The binder covers a helical surface of a DUF305 domain-containing protein, where leucine, isoleucine and alanine side chains lie among lysines, arginines and glutamates. It is an 82-residue minibinder that meets this surface mainly with its first and third helices. All structures, gains, losses and neutral effects described here are computed, not measured.

Target sequence: MSAKTILITTALSILLAGPLAAQEMKGHDHSAMQTGGSPSTKGFEDANAKMHKDMAIDYSGDPDVDFVRSMIPHHQGAIDMARVELEHGKDPELRKLAEAVIKAQEAEIAEMQAWLKARGK

Starting binder: SNDGEERDRQSRRFVRMFFKALDPFFTAVDKGDVRAARRAIRALRRIIDRAEDEDADEDLIDLHKDQFEFDLGLLRQLEAAA

This is the structural model for those sequences.
Amino acid sequence: MSAKTILITTALSILLAGPLAAQEMKGHDHSAMQTGGSPSTKGFEDANAKMHKDMAIDYSGDPDVDFVRSMIPHHQGAIDMARVELEHGKDPELRKLAEAVIKAQEAEIAEMQAWLKARGK
Amino acid sequence: SNDGEERDRQSRRFVRMFFKALDPFFTAVDKGDVRAARRAIRALRRIIDRAEDEDADEDLIDLHKDQFEFDLGLLRQLEAAA
Repeated sequence: MSAKTILITTALSILLAGPLAAQEMKGHDHSAMQTGGSPSTKGFEDANAKMHKDMAIDYSGDPDVDFVRSMIPHHQGAIDMARVELEHGKDPELRKLAEAVIKAQEAEIAEMQAWLKARGK
Repeated sequence: SNDGEERDRQSRRFVRMFFKALDPFFTAVDKGDVRAARRAIRALRRIIDRAEDEDADEDLIDLHKDQFEFDLGLLRQLEAAA
């Protein structure tokens, strides 16, 4: 996949990394996680926990490599949360947003994976 | 090399086809249209099968198989509610 082809879809990308990732990073092991009473709450909690774990990388010091290696798990976390919305959510506008998140960020993960592979990273 | 360029071309085609084929699936799920959702799932499966036959990038195929498994779960949820 060429980076130029995927870039056409990047305008729809939703950067959901900041608030949720910062919350997980700042909170360490958030004690409120015992509140997973509903299936959707558990889905969001699982997505946050997985993203936190997968983002705990050792930085190489190369900002391009570190960006790509960090953004792949961030994007996967956004996709996972969008999947929870499609499984349990009912608001038509938010469901459309979740669908767009999945499509755009899956395409961006594909581009980032190709970038790493081309460079043996 | 020519083999690397051909694989890149097939990979871009695969990603584009899968990306477009998600729309009718999501639309069918949102409308509760089980028959249309089933048709869309079969189309997504054929796109993956074609990508495997054309030797598209394996990591890309795996990424989209993960999405396909989620889509299949969503269809099962829709069927159970029907």

Each trial mutates the parent, meaning the best design so far, and is judged against it. Only a variant that ranks higher replaces the parent.

Trial 1 mutates binder phenylalanine 19, which rests against target Lys103 from the first helix, to glutamine. The mutation is a predicted gain for binding and is carried forward. Gln19 keeps the packing and adds a hydrogen bond to the backbone of Lys103, which probably fixes the helix in a way the ring cannot.

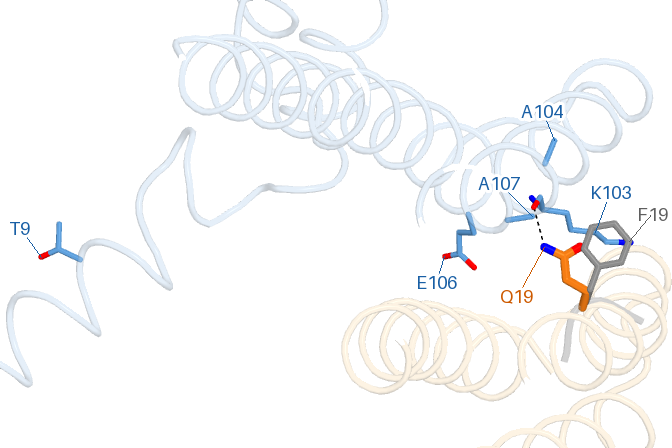
Phenylalanine 19 (old side chain, gray) to glutamine (new, orange), with target residues including Lys103, Glu106 and Ala107 in blue. Here and below, any dashes link polar atoms that lie close in one sampled model; the text goes by what most predictions agree on, which may be fewer bonds.

Trial 2 changes binder glutamine 19, with its hold on target Lys103, to glutamate. In this variant, predicted recognition of the target is poorer. The Lys103 contacts disappear and Glu19 sits near target Glu106. Glutamate has glutamine's shape but cannot donate a hydrogen bond, and the like charges probably repel.

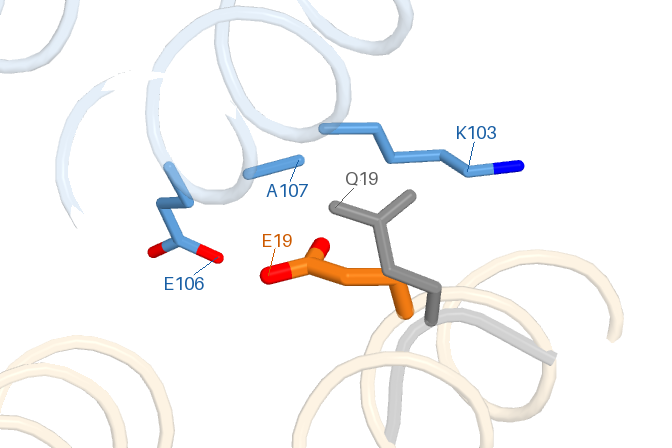
Glutamine 19 to glutamate, beside target Lys103, Glu106 and Ala107.

Trial 3 mutates binder phenylalanine 26, nestled against target Leu86, Glu99 and Ile102, to aspartate. The computed effect on binding is strongly negative. The variant cannot be placed on the target with confidence, so its contacts are unknown. A short acid is presumably a poor match for a greasy patch edged by glutamate.

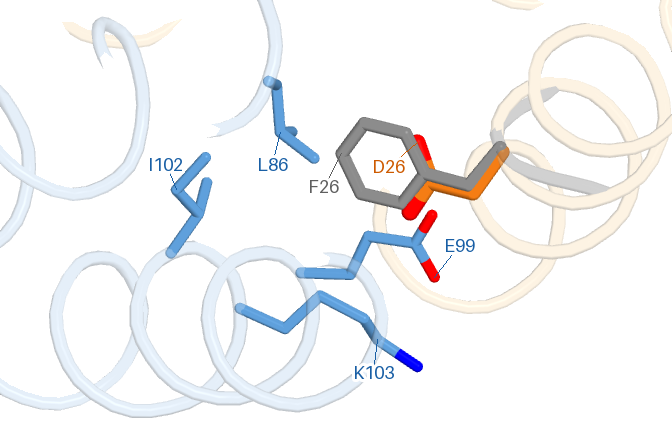
Phenylalanine 26 to aspartate, overlaid on the parent's pose, with target Leu86, Glu99 and Ile102.

Trial 4 changes binder leucine 22, which only grazes target Lys103, to alanine. As modelled, this is a loss for binding. Ala22 makes no lasting contact, and packing lapses between binder Leu63 and target Ala110 and between binder Gln77 and target Glu87. The leucine's bulk may support the interface indirectly.

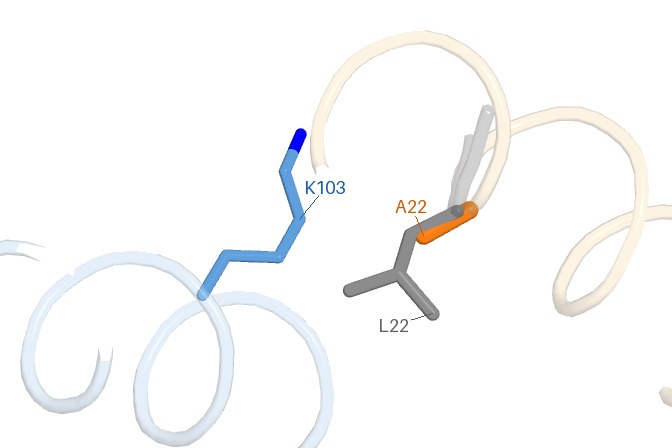
Leucine 22 to alanine, near target Lys103.

Trial 5 mutates binder glutamine 67 to tyrosine. From the third helix, the glutamine hydrogen-bonds to target Arg83 and lies against Glu106. Recognition is predicted to be far poorer. Tyr67 still touches Glu106 but lacks the hydrogen bond, while binder Asp66 loses its salt bridge to Arg83 and binder Leu63 leaves target Ile109 and Ala110. The ring is probably too bulky here.

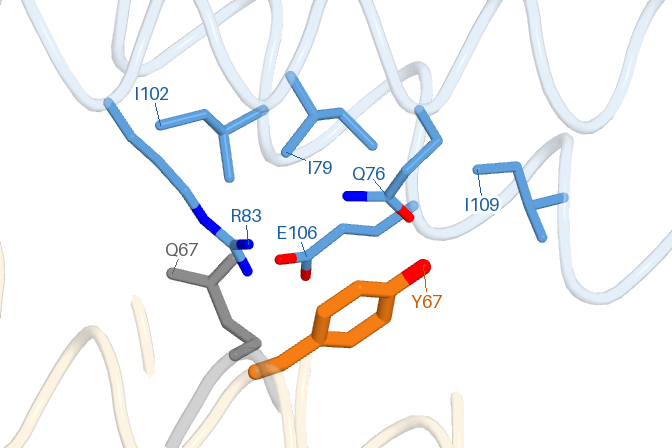
Glutamine 67 to tyrosine, among target Gln76, Arg83, Glu106 and Ile109.

Trial 6 combines binder phenylalanine 26 to histidine with leucine 63 to serine. The former contacts target Leu86, Glu99 and Ile102, the latter Ile109 and Ala110. The expected effect on binding is strongly negative, and no reliable pose emerges. Making both positions polar plausibly sacrifices hydrophobic packing, though this trial cannot apportion the cost.

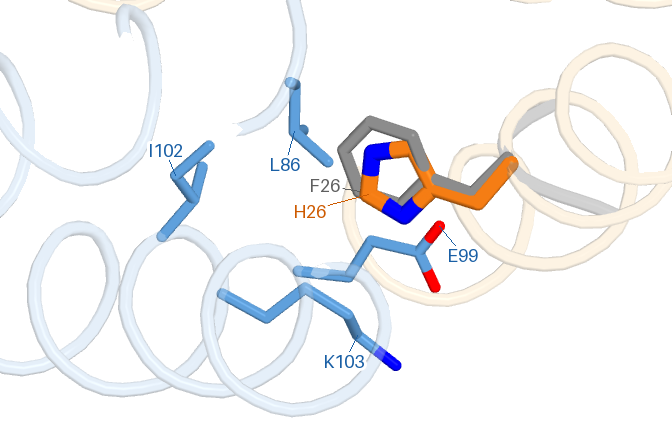
Phenylalanine 26 to histidine, overlaid on the parent's pose, with target Leu86, Glu99 and Ile102.

Trial 7 changes binder glutamine 77, which leans on target Glu87 and hydrogen-bonds to its backbone, to lysine. The mutation is a predicted loss for binding. Lys77 forms a salt bridge with Glu87 instead, and binder Leu63 slips off target Ala110. The charge pair apparently does not repay the lost backbone bond and packing.

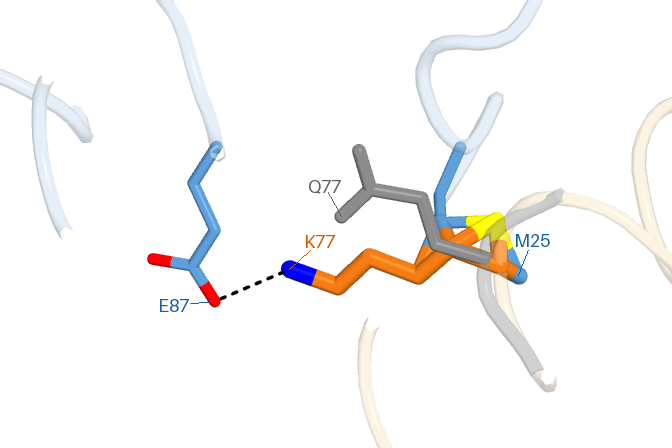
Glutamine 77 to lysine, with the parent overlaid on the variant's pose, near target Met25 and Glu87.

Trial 8 pairs binder aspartate 8 to leucine with threonine 27 to aspartate, at first-helix positions lacking any consistent target contact. Predicted recognition is better, and both mutations join the parent. The binder shifts: Leu8 brushes target Glu111 and Ala114, and Asp27 lies near the like charge of target Glu99. Binder Arg12 gains a salt bridge to Glu111, while binder Leu60 loses its packing against target Ala110. The new bridge may explain the gain, but neither mutation can be credited alone.

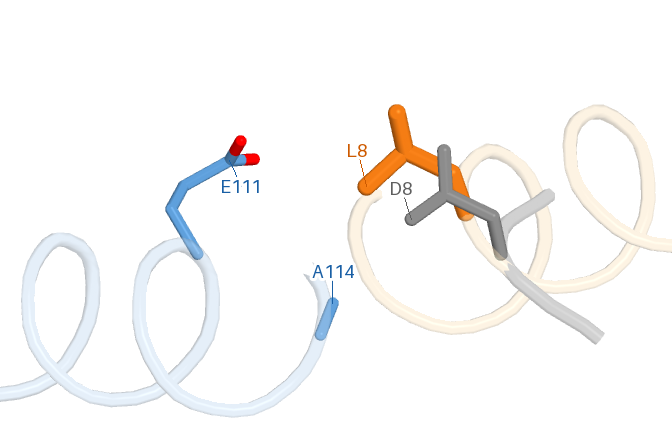
Aspartate 8 to leucine, facing target Glu111 and Ala114.

Trial 9 mutates binder arginine 12, packed against and charge-paired with target Glu111, to glutamate. The modelled effect on binding is negative. Glu12 finds no stable partner, and in the shifted pose binder Val15 and Leu63 leave target Ala107 and Ala110, although binder Leu60 regains Ala110. Reversing the charge likely turns attraction into repulsion.

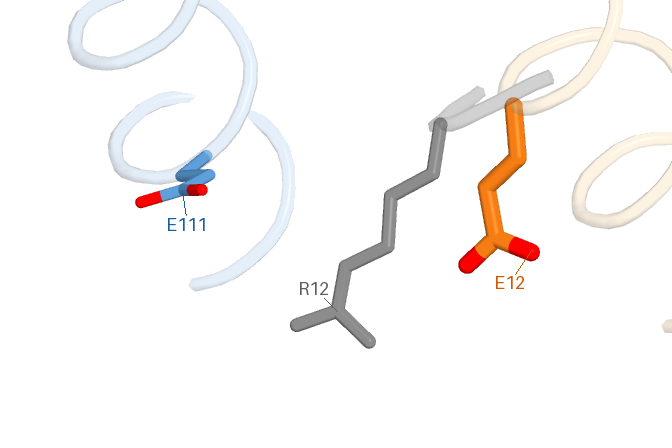
Arginine 12 to glutamate, with target Glu111.

Trial 10 changes binder aspartate 30 to glutamine. The aspartate forms salt bridges with target Arg95 and Lys96, while lying close to Glu99. This is a computed loss for binding. The pose moves, and Gln30 offers just a hydrogen bond to Arg95. Pairing with the basic residues seems to outweigh any repulsion from Glu99.

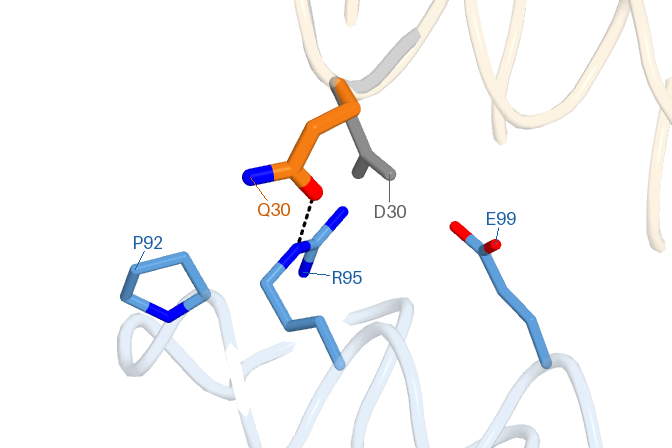
Aspartate 30 to glutamine, with the parent overlaid on the variant's pose, near target Pro92, Arg95 and Glu99.

Trial 11 mutates binder glutamine 19, hydrogen-bonded to the backbone of target Lys103, to tyrosine. In this variant, expected recognition is far poorer. The binder shifts, and Tyr19 lies against Lys103 without the bond, as phenylalanine does. This again suggests that the amide matters, though the contacts do not explain why the drop is so large.

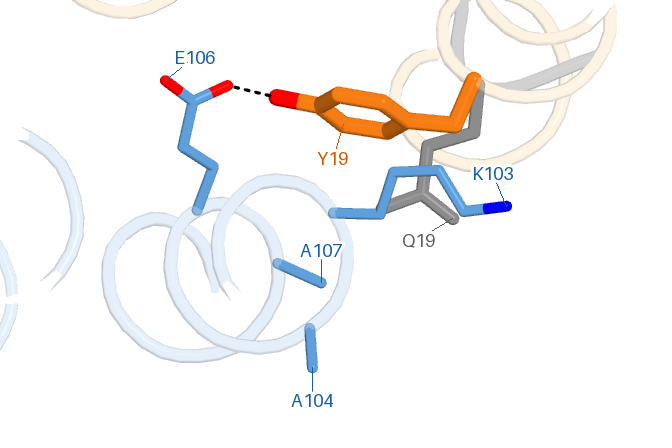
Glutamine 19 to tyrosine, beside target Lys103, Ala104, Glu106 and Ala107.

Trial 12 combines binder aspartate 30 to asparagine with leucine 60 to phenylalanine. The aspartate pairs with target Arg95 and Lys96, and the leucine skims target Ala110 and Gln113. The predicted effect on binding is negative. In an altered pose, Asn30 hydrogen-bonds to target Arg95 and Glu99, and Phe60 covers target Ala110 and Ala114. Lost salt bridges would fit trial 10, but the ring's own effect is not isolated.

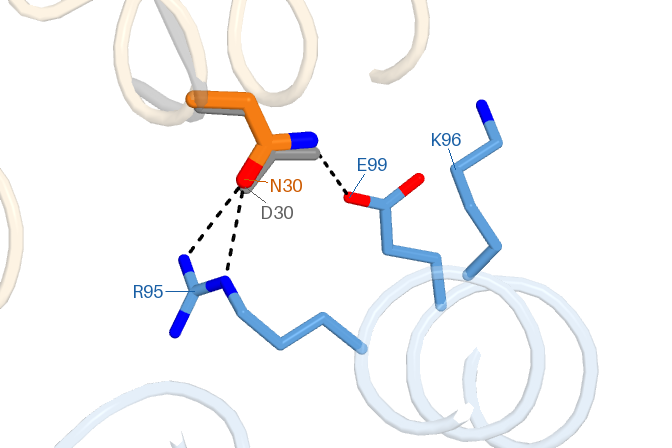
Aspartate 30 to asparagine, with target Arg95, Lys96 and Glu99.

Trial 13 changes binder phenylalanine 26, now against target Leu86 and Glu99, to histidine on its own. The mutation is a modelled loss for binding. The pose shifts, and His26 keeps Glu99 but loses Leu86, probably because a smaller, polar ring suits leucine less well. The milder drop than in trial 6 hints that binder Leu63 matters too, although the parents differ.

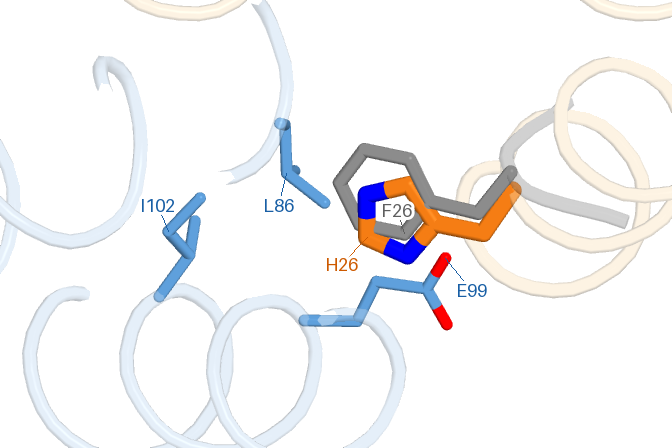
Phenylalanine 26 to histidine, among target Leu86, Glu99 and Ile102.

Trial 14 mutates binder aspartate 23, the salt-bridge partner of target Lys103, to leucine. Computed recognition is far poorer, and the variant's placement is too uncertain to assign contacts. Leucine cannot balance the lysine's charge, which may remove an important anchor.

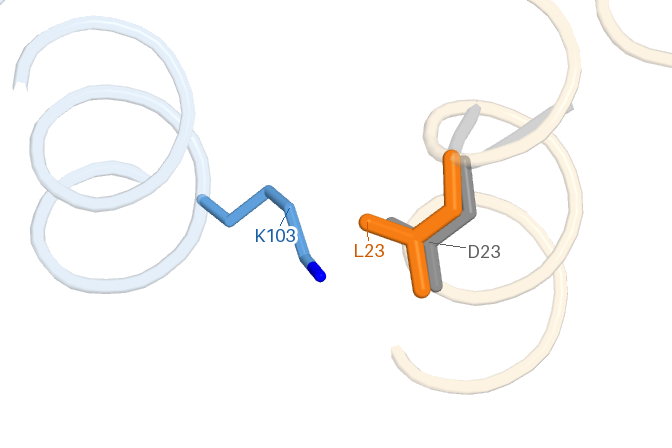
Aspartate 23 to leucine, overlaid on the parent's pose, with target Lys103.

Trial 15 changes binder serine 11, in glancing contact with target Ala110, to valine. The predicted effect on binding is positive, and the mutation is kept. The pose adjusts and Val11 settles against Ala110, whose methyl group probably prefers a nonpolar neighbor to a hydroxyl.

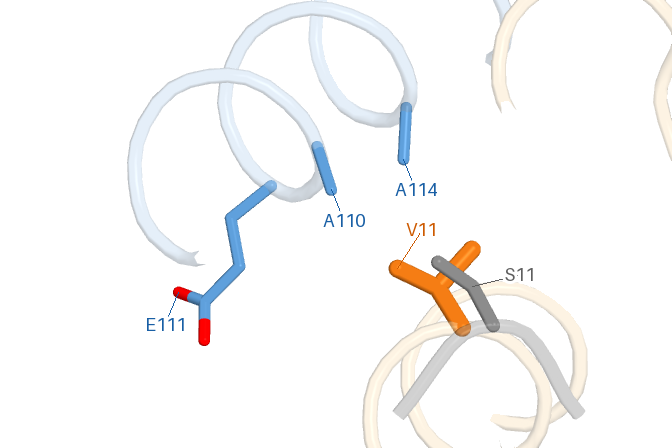
Serine 11 to valine, facing target Ala110, Glu111 and Ala114.

Trial 16 mutates binder glutamate 58, which scarcely reaches target Lys117 from the third helix, to threonine. This is a predicted non-event for binding, so the parent stands. Thr58 makes equally faint contact, suggesting that neither side chain contributes much.

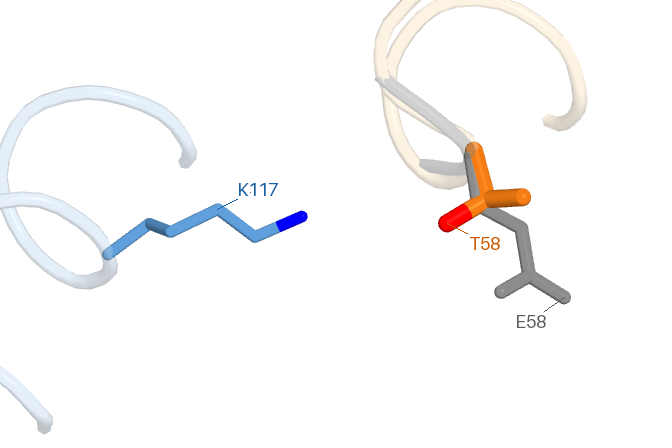
Glutamate 58 to threonine, near target Lys117.

The best design overall comes from trial 15 and is predicted to bind far better than the start, with a confidently modelled interface. It carries aspartate 8 to leucine, serine 11 to valine, phenylalanine 19 to glutamine and threonine 27 to aspartate. In this complex, binder Leu8 rests on target Glu111, and binder Asp27 forms a salt bridge with target Lys96.

Final binder: SNDGEERLRQVRRFVRMFQKALDPFFDAVDKGDVRAARRAIRALRRIIDRAEDEDADEDLIDLHKDQFEFDLGLLRQLEAAA

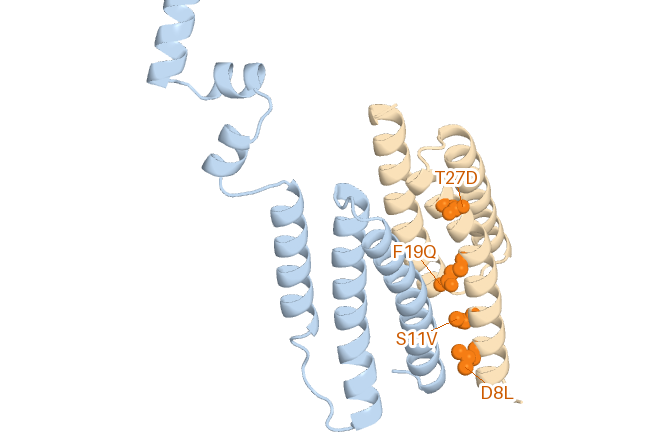
The final complex, with the target pale blue, the binder pale orange and side chains that differ from the start as orange spheres.

The predictions favor nonpolar side chains over this target's nonpolar spots: binder Phe26 on target Leu86 and Ile102, and binder Val11 on target Ala110. Binder Val15, Leu63, Phe70 and Leu74 extend that packing, though none is tested alone. Around it, they favor complementary charges, with binder Arg12 opposite target Glu111, Asp23 opposite Lys103, and Asp30 opposite Arg95 and Lys96. Glutamine is preferred at binder positions 19, 67 and 77, where it hydrogen-bonds to the target's Lys103 backbone, Arg83 and Glu87 backbone, respectively.

On the binder, the predictions argue against aromatic rings at 19 or 67, acids at 12 or 19, polar replacements at 26 and neutral ones at 23 or 30. They also disfavor trimming Leu22 to alanine, or trading the backbone hydrogen bond of Gln77 for a lysine salt bridge.